# Notes on a minibinder for a DUF1905 domain-containing protein

The target was a DUF1905 domain-containing protein from Propionibacteriales.

Target sequence: MRLRLELEATGANTAGFRIPDEVVGQLGGGRRPKVVVTVGSYTWRSSIANMGGEFWLGVSQANRASAGVAAGETLDLDVELDTAERTVEVPDDLAAELDRDPGARRAWSSWSFTRQKEAARLLTEAKKPETRARRLERVLAELAT

Starting binder sequence: PNLKGYSKKQQRKILQALFIEYLERKIKKYGPGKVDFWELLDDFEEENKVDDLDPSLMGAMFNEYQARIAAA

A model of the two together, with the target as the first chain:
């Protein structure tokens, strides 16, 4: 579904889109729908929550940075139900190491979604190559335990 | 966690306590300014395979805890 909404500042250093009740109903995912959101060229997985009688699609600081958006902007967004099983996109450097080491691959596959997501984010957030290499070494060490 | 044998009311109370423990762990790992409520709630629900938590209550608990540690 395509919408044009203001990204609003919310409490506790958060921001989100207020989603009209009729739009939540049209999505068909109930009152706590899991969604895939696209703004510009950036797509991410999220959810809609009822907060104080209003539905909100919260947008984390990381996703705001990646989408290149800020609170106060009126934005075009595409929102669809997320029916796919959640998976983590593995960064290329980590993927290469997992391909070389079946034990590391098995350990990675045993990690929860959220643990995998946090490790991937640790790598992609590194600004310097030496920082990224050090963080990769840490992730590989955790996989070896 | 294994919540079998608890009433729905008891299960919700246990999950609320676990949510605060989860928040505390994330604050220790990343710092208080680096923990996003929306991501925390989504991640907690995924880890515990639950979808019936009250987001307004969880948000109030999140804000209260963060305010308490900011005052300490």
């Amino acid at each position: 579904m395509r919408l044009r909404l203001e990204l609003e500042a919310t409490g506790a250093n958060t921001a989100g889109f207020r989603i009209p009740d009729e739009v939540v109903g049209q999505l068909g995912g109930g009152r706590r729908p899991k969604v895939v959101v696209t703004v510009g060229s950036y797509t991410w997985r999220s959810s809609i929550a009822n907060m104080g009688g209003e539905f909100w699609l919260g947008v984390s600081q990381a996703n705001r940075a990646s989408a290149g958006v800020a609170a106060g902007e009126t934005l075009d967004l595409d929102v669809e139900l997320d029916t796919a099983e959640r998976t983590v996109e593995v960064p290329d450097d980590l993927a290469a190491e997992l391909d070389r080491d079946p034990g590391a691959r098995r350990a990675w596959s045993s990690w929860s979604f959220t643990r995998q997501k946090e490790a991937a984010r640790l790598l992609t957030e590194a600004k310097k190559p030496e920082t990224r290499a050090r963080r990769l070494e840490r992730v590989l060490a955790e996989l070896a335990t | 966690p294994n919540l079998k044998g608890y009433s729905k009311k008891q299960q919700r109370k246990i999950l609320q306590a676990l949510f605060i423990e989860y928040l505390e762990r994330k604050i220790k790992k990343y710092g208080p300014g680096k923990v996003d409520f929306w991501e925390l709630l989504d991640d907690f629900e995924e880890e515990n395979k639950v979808d019936d938590l009250d987001p307004s209550l969880m948000g109030a608990m999140f804000n209260e805890y963060q305010a308490r540690i900011a005052a300490a």

All structures and binding outcomes below were computed rather than measured.

## The loop before helix 2 and its flanking helices

The first mutant, Asp36Tyr, replaced a binder loop aspartate that rested against target Ser60. The change was predicted to hurt binding badly, and the starting design remained the current lead. The mutant could not be placed reliably on the target, so there were no new contacts to read. A bulky ring may have been a poor substitute for a short acid here.

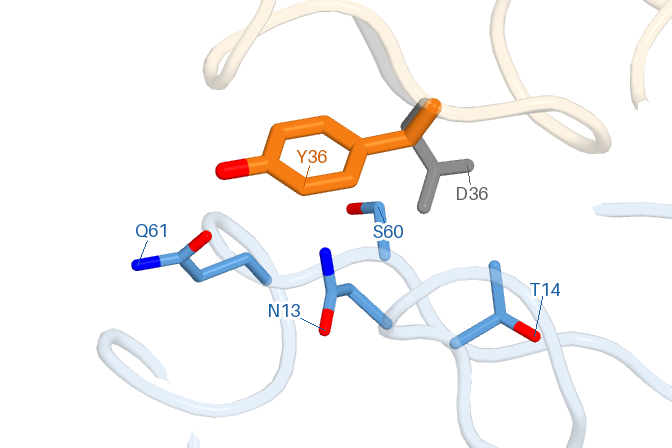
Asp36Tyr laid onto the earlier pose, with the old side chain gray, the new one orange, and target Asn13, Thr14, Ser60 and Gln61 blue. Throughout, dashed lines are the polar contacts of just the one model drawn; the description keeps to bonds found in a majority of the models.

Tyr30Lys/Asp43His altered helices 1 and 2. Binder Tyr30 had hydrogen-bonded to target Glu118, while binder Asp43 had touched target Thr114 and formed a salt bridge with Lys117, close to the like charge of Glu118. With this pair, the binder was expected to bind less avidly, and it was dropped. No dependable pose emerged. Losing the hydrogen bond or the salt bridge could have been responsible.

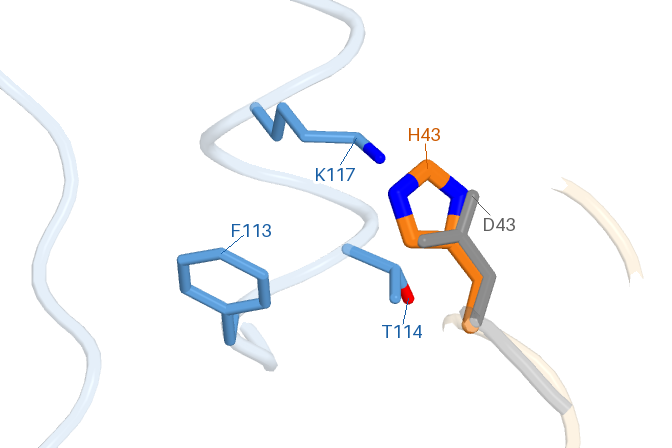
Asp43His laid onto the earlier pose beside target Phe113, Thr114 and Lys117.

Asp42His/Pro55Trp replaced a helix 2 aspartate, which paired with target Arg32 and Lys34 and hydrogen-bonded to Ser47, and a helix 3 proline lying against target Ala49. The predicted effect on binding was negligible, and the lead stood. Binder His42 kept the bond to target Ser47, while Trp55 met target Met51 and made a backbone hydrogen bond with Asn50. These gains may have offset the lost salt bridges.

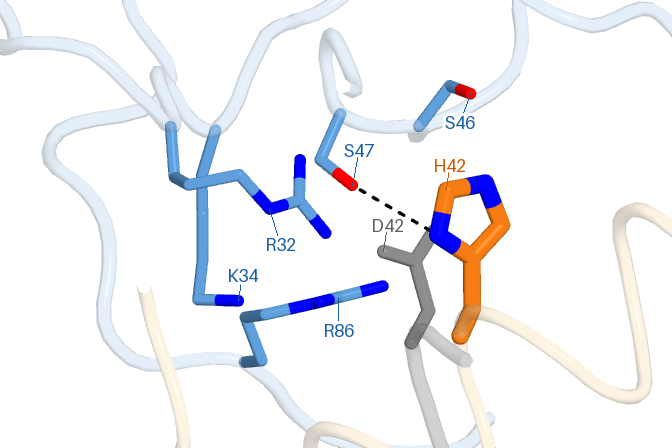
Asp42His with target Arg32, Lys34 and Ser47.

Glu39Arg reversed the charge of a helix 2 residue that formed a salt bridge with target Arg121. It seemed to diminish predicted affinity greatly and was discarded. The complex had no trustworthy pose, but turning an attraction into a repulsion between arginines was a likely cause.

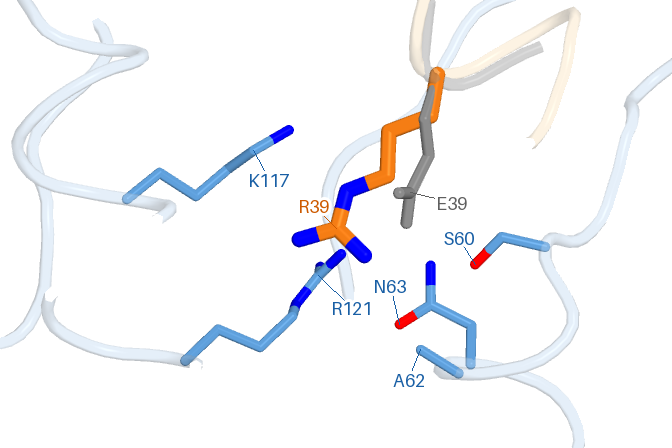
Glu39Arg laid onto the earlier pose near target Ser60, Lys117 and Arg121.

Tyr22Met replaced a helix 1 ring that only grazed target Thr114. The change helped predicted binding, and this mutant became the current lead. Met22 made no lasting target contact, but the backbones of binder Pro32 and Val35 gained hydrogen bonds to target Asn13, and binder Asp36 bonded to the backbone of target Gln61. Binder Tyr30 meanwhile let go of target Glu118. The benefit was probably indirect, with the flexible side chain letting the binder settle differently.

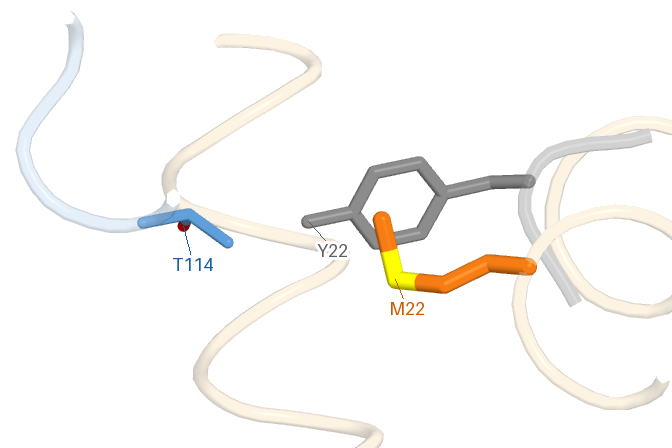
Tyr22Met beside target Thr114.

Asp36Met removed the loop aspartate that now both touched target Ser60 and bonded to the Gln61 backbone. With it, the binder was expected to bind far less avidly, and the lead was kept. As with tyrosine, no reliable pose was found, suggesting that this position needed something small and polar, perhaps the carboxylate itself.

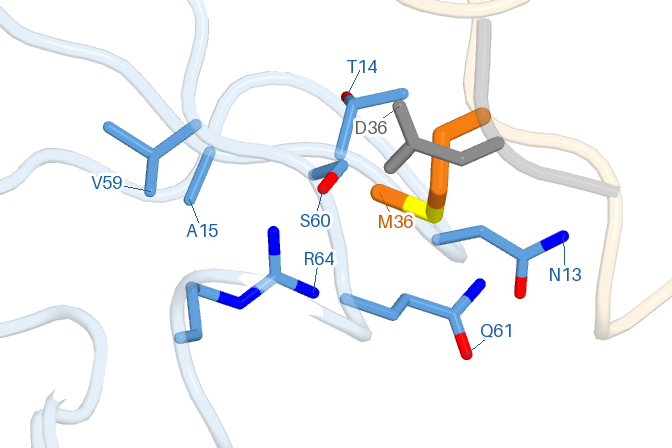
Asp36Met laid onto the earlier pose among target Asn13, Ser60, Gln61 and Arg64.

## Hydrophobic contacts and their edges

Glu46Leu/Ser56Asp replaced a helix 2 glutamate lying against target Phe113 and a helix 3 serine with no regular partner. The prediction was favorable, and both replacements entered the current lead. Binder Leu46 stayed against target Phe113, Asp56 remained unengaged, and binder Met58 reached target Asn50. Leucine plausibly suited the aromatic ring better than a charged group had, though neither replacement was tested alone.

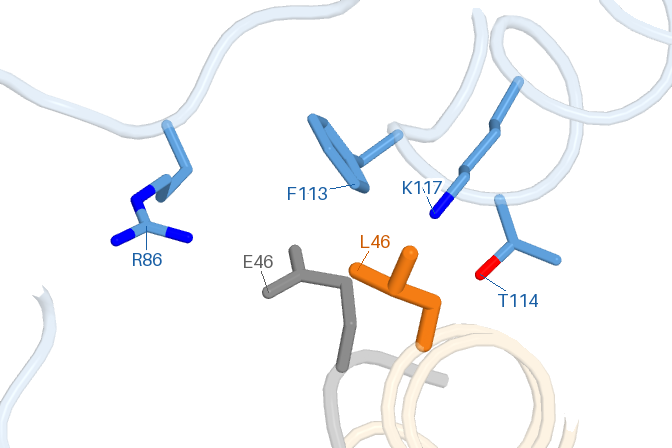
Glu46Leu with target Arg86, Phe113, Thr114 and Lys117.

Trp38Phe/Phe62Tyr changed aromatic residues in helices 2 and 3. Binder Trp38 had lain against target Trp56 and Gly58 and bonded to the Ala15 backbone; binder Phe62 had touched target Met51. The change was about neutral for predicted binding and was not kept. Phe38 lost the hydrogen bond but added contact with target Thr14 and Ala49, while Tyr62 bonded to the backbone of target Thr10. Gains and losses may have cancelled.

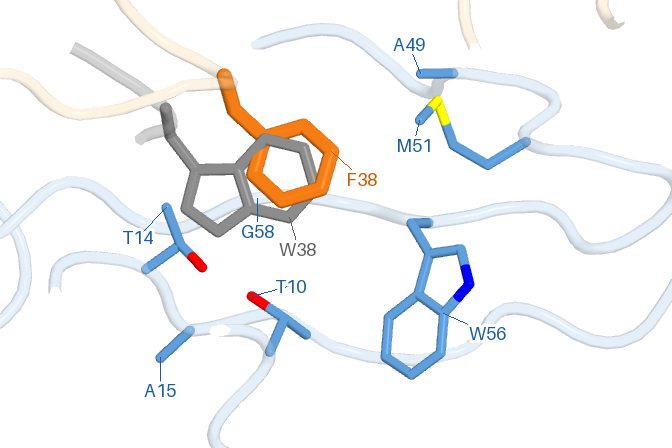
Trp38Phe among target Thr14, Ala15, Ala49, Trp56 and Gly58.

Tyr30His replaced a helix 1 tyrosine that no longer held the target consistently. With histidine, the binder was predicted to bind less avidly, so tyrosine stayed. His30 merely brushed target Glu118 and Arg121, and the contacts did not explain the loss.

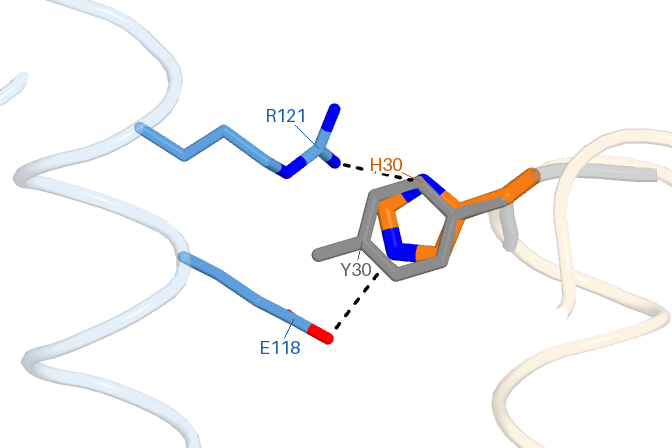
Tyr30His near target Glu118 and Arg121, with the old binder laid onto the new pose.

Gly59Tyr added a ring to helix 3 where glycine had scarcely reached target Met51. The computed effect on binding was close to none, and the lead was unchanged. Tyr59 leaned on target Met51 and bonded to the Thr10 backbone, but binder Pro32 and Val35 lost their bonds to target Asn13 as binder Gly33 gained one. The ring appeared to trade some contacts for others.

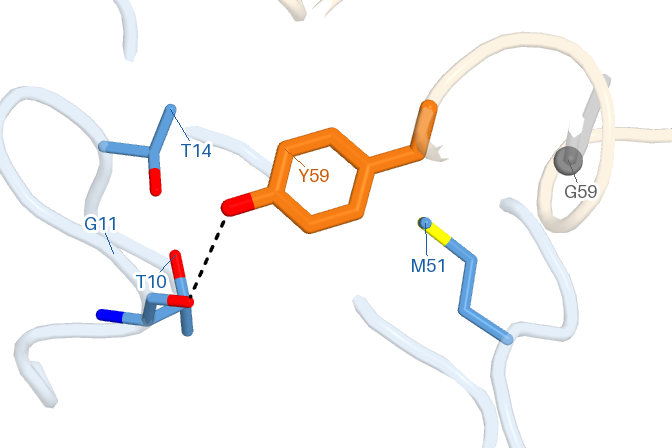
Gly59Tyr near target Thr10 and Met51, with the old binder laid onto the new pose.

## Around target Arg32

Glu45Trp replaced a helix 2 glutamate that formed a salt bridge with target Arg32. It seemed to diminish modelled affinity sharply and was rejected. Trp45 still lay against the arginine, while binder Met58 lost touch with target Asn50. Contact through a ring apparently could not stand in for the charge pair.

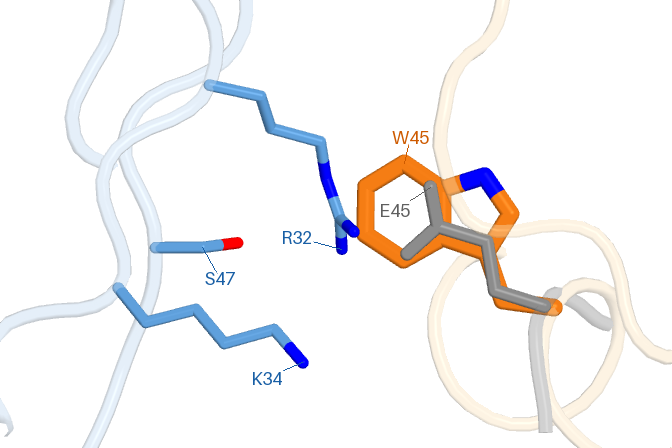
Glu45Trp with target Arg32, Lys34 and Ser47.

Glu45Gln exchanged the same partner of target Arg32 for a neutral amide of similar size. The change hurt predicted binding severely, and glutamate was retained. Gln45 still hydrogen-bonded to the arginine, and binder Asp36 gained a salt bridge with target Arg64. Since keeping both shape and hydrogen bonding was not enough, the negative charge was probably what mattered, which also fitted the tryptophan result.

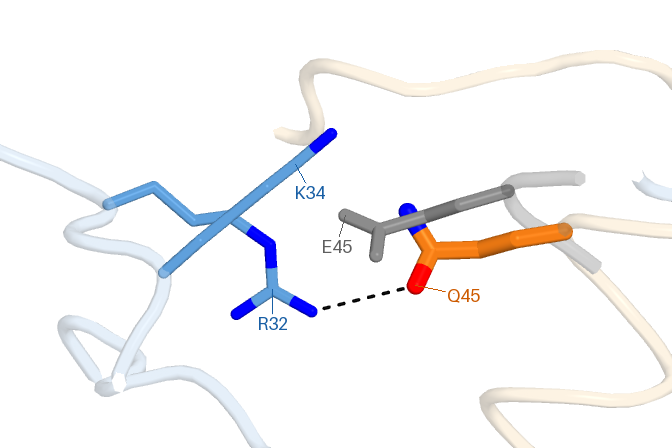
Glu45Gln facing target Arg32 and Lys34.

Asp36Thr/Leu41Glu replaced the loop aspartate at target Ser60 and Gln61 and a helix 2 leucine resting on target Arg32. The prediction was strongly unfavorable, and the lead stood. No credible pose was obtained. The result matched the earlier losses at position 36, although the new glutamate could also have contributed.

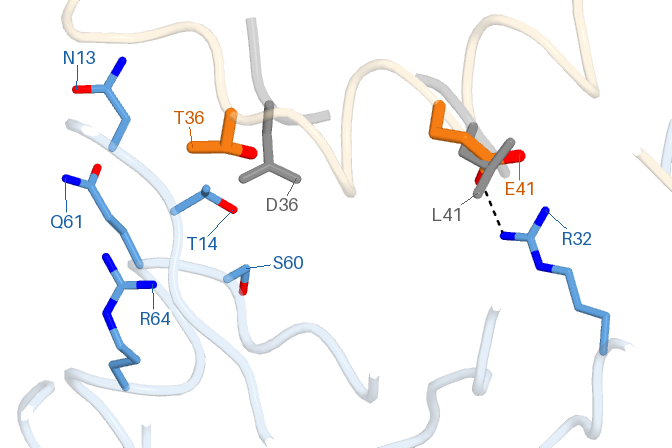
Asp36Thr/Leu41Glu with target Arg32, Ser60, Gln61 and Arg64.

## The surface at target Thr14 and Met51

Phe37Val shortened a helix 2 side chain that lay against target Met51. It seemed to enhance predicted affinity, and the mutant became the current lead. Val37 touched target Thr14 instead, binder Met58 reached target Arg32, and binder Phe62 reached target Thr10. Some loop hydrogen bonds disappeared, including that from binder Asp36 to target Gln61. The smaller side chain may have allowed helix 3 to sit closer.

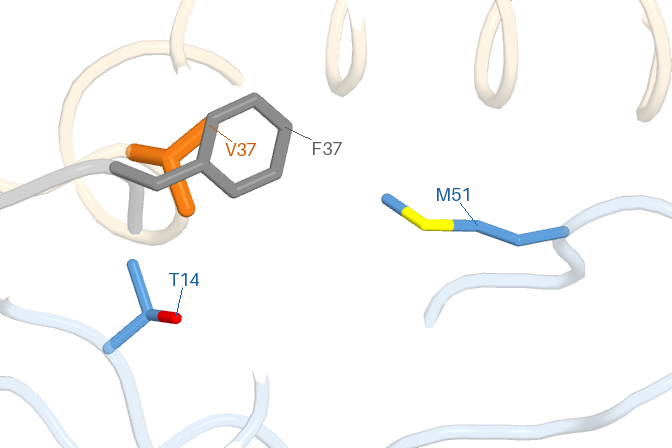
Phe37Val with target Thr14 and Met51.

Val37Trp/Gly59Phe enlarged both the valine at target Thr14 and a helix 3 glycine that had no stable contact. The change was predicted to hurt binding greatly and was not kept. Both rings met target Met51 and the pose shifted, with binder Asp43 losing its close fit against target Phe113 and Lys117. Bulk at one part of the interface may have levered another part away.

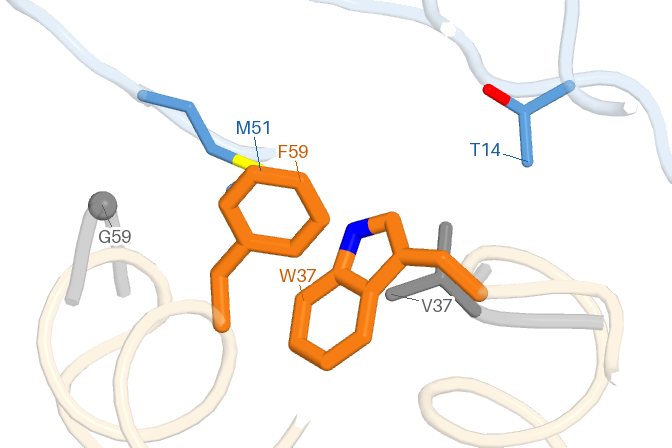
Val37Trp/Gly59Phe with target Thr14 and Met51.

Val37Trp was then made alone, again replacing the valine that touched target Thr14. With it, the binder was expected to bind far less avidly, so valine stayed. Trp37 contacted target Thr14 and Met51, but binder Met58 and Phe62 lost the contacts that had arrived with valine. Tryptophan was thus enough to cause a large predicted loss, supporting the idea that a ring here obstructed helix 3.

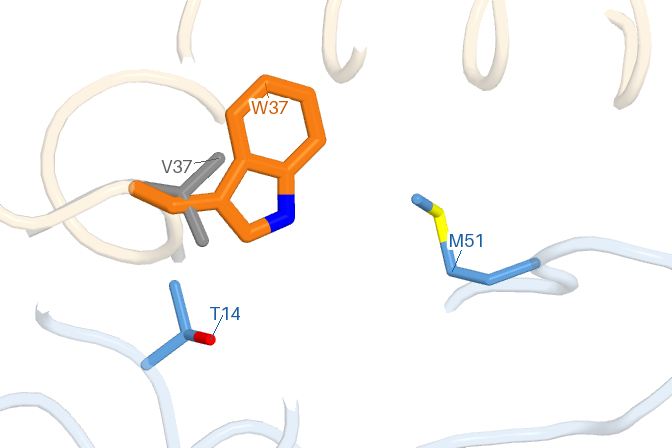
Val37Trp beside target Thr14 and Met51.

## The target helix at Phe113 and Thr114

Glu47Asp shortened a helix 2 acid that hydrogen-bonded to the backbones of target Phe113 and Thr114 and to the Thr114 side chain. It had essentially no effect on predicted binding, and the lead was retained. Asp47 preserved those bonds, so either length seemed able to deliver a carboxylate to this spot.

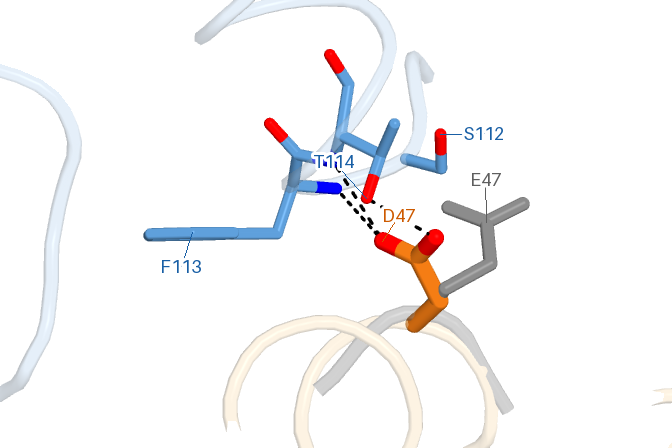
Glu47Asp with target Ser112, Phe113 and Thr114.

Gly33Glu/Glu47Asp combined that shortening with replacement of a loop glycine that lightly touched target Asn13. The pair seemed to leave computed affinity intact and was not carried forward. Asp47 again held its bonds, while Glu33 only skimmed target Asn13 and Gln61, probably too loosely to matter.

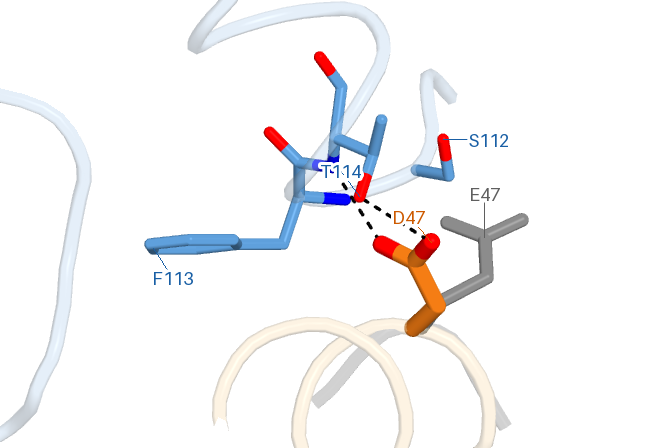
Glu47Asp in the double mutant, beside target Ser112, Phe113 and Thr114.

## Helix 3 at target Asn50

Ala17Ile/Pro55Thr replaced a helix 1 alanine with no persistent target contact and the helix 3 proline resting on target Asn50. The predicted effect was highly unfavorable, and the lead stood. Ile17 remained unengaged, Thr55 only grazed target Arg31 and Asn50, and binder Phe62 lost target Thr10, although new hydrogen bonds formed elsewhere. Losing the proline's contact or crowding the binder's own fold with isoleucine could each have been the cause.

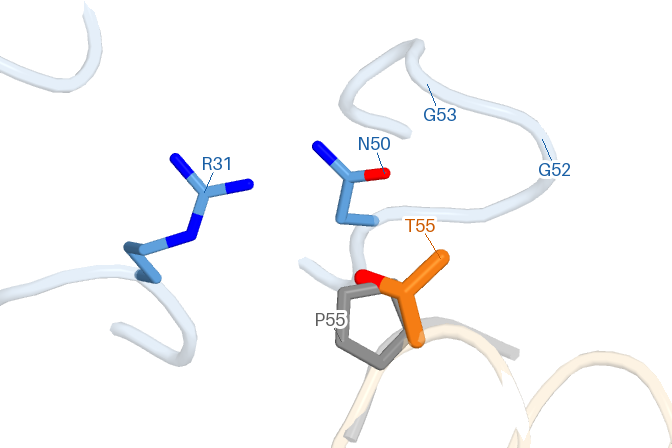
Pro55Thr near target Arg31, Asn50, Gly52 and Gly53.

## The whole interface

The best design carried Tyr22Met/Phe37Val/Glu46Leu/Ser56Asp. It was predicted to bind far better than the starting design, and its interface was modelled with confidence.

Final binder sequence: PNLKGYSKKQQRKILQALFIEMLERKIKKYGPGKVDVWELLDDFELENKVDDLDPDLMGAMFNEYQARIAAA

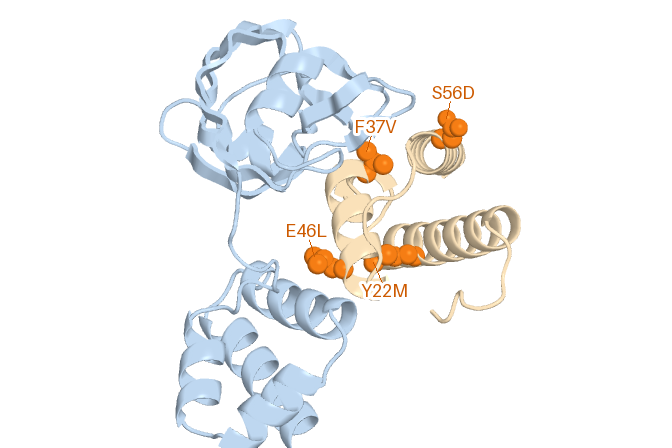
The final complex, with the target pale blue, the binder pale orange and the side chains that differ from the start shown as orange spheres.

The predictions favored an acidic helix 2 facing the target's basic residues. The clearest case was binder Glu45, paired with target Arg32 and Lys34, where even glutamine was costly. Binder Asp42 and Asp43 paired with target Arg32 and Lys117 respectively, although histidine at 42 was tolerated alongside Pro55Trp. Either acid served at position 47, against the backbone of target Phe113 and Thr114. In the loop, every mutant lacking Asp36 fared far worse.

For the nonpolar contacts, the predictions favored a small side chain at binder position 37, beside target Thr14. The best design also had aromatic residues at 38 and 62 around target Met51, proline at 55 against target Asn50, and leucine at 46 against target Phe113, the last tested only together with Asp56. In helix 1, methionine was preferred to tyrosine at 22, and tyrosine to histidine at 30.

The predictions argued against arginine at binder position 39, a neutral residue at 45, and bulk at 36 or 37. Adding rings near target Met51 created contacts but brought no predicted gain.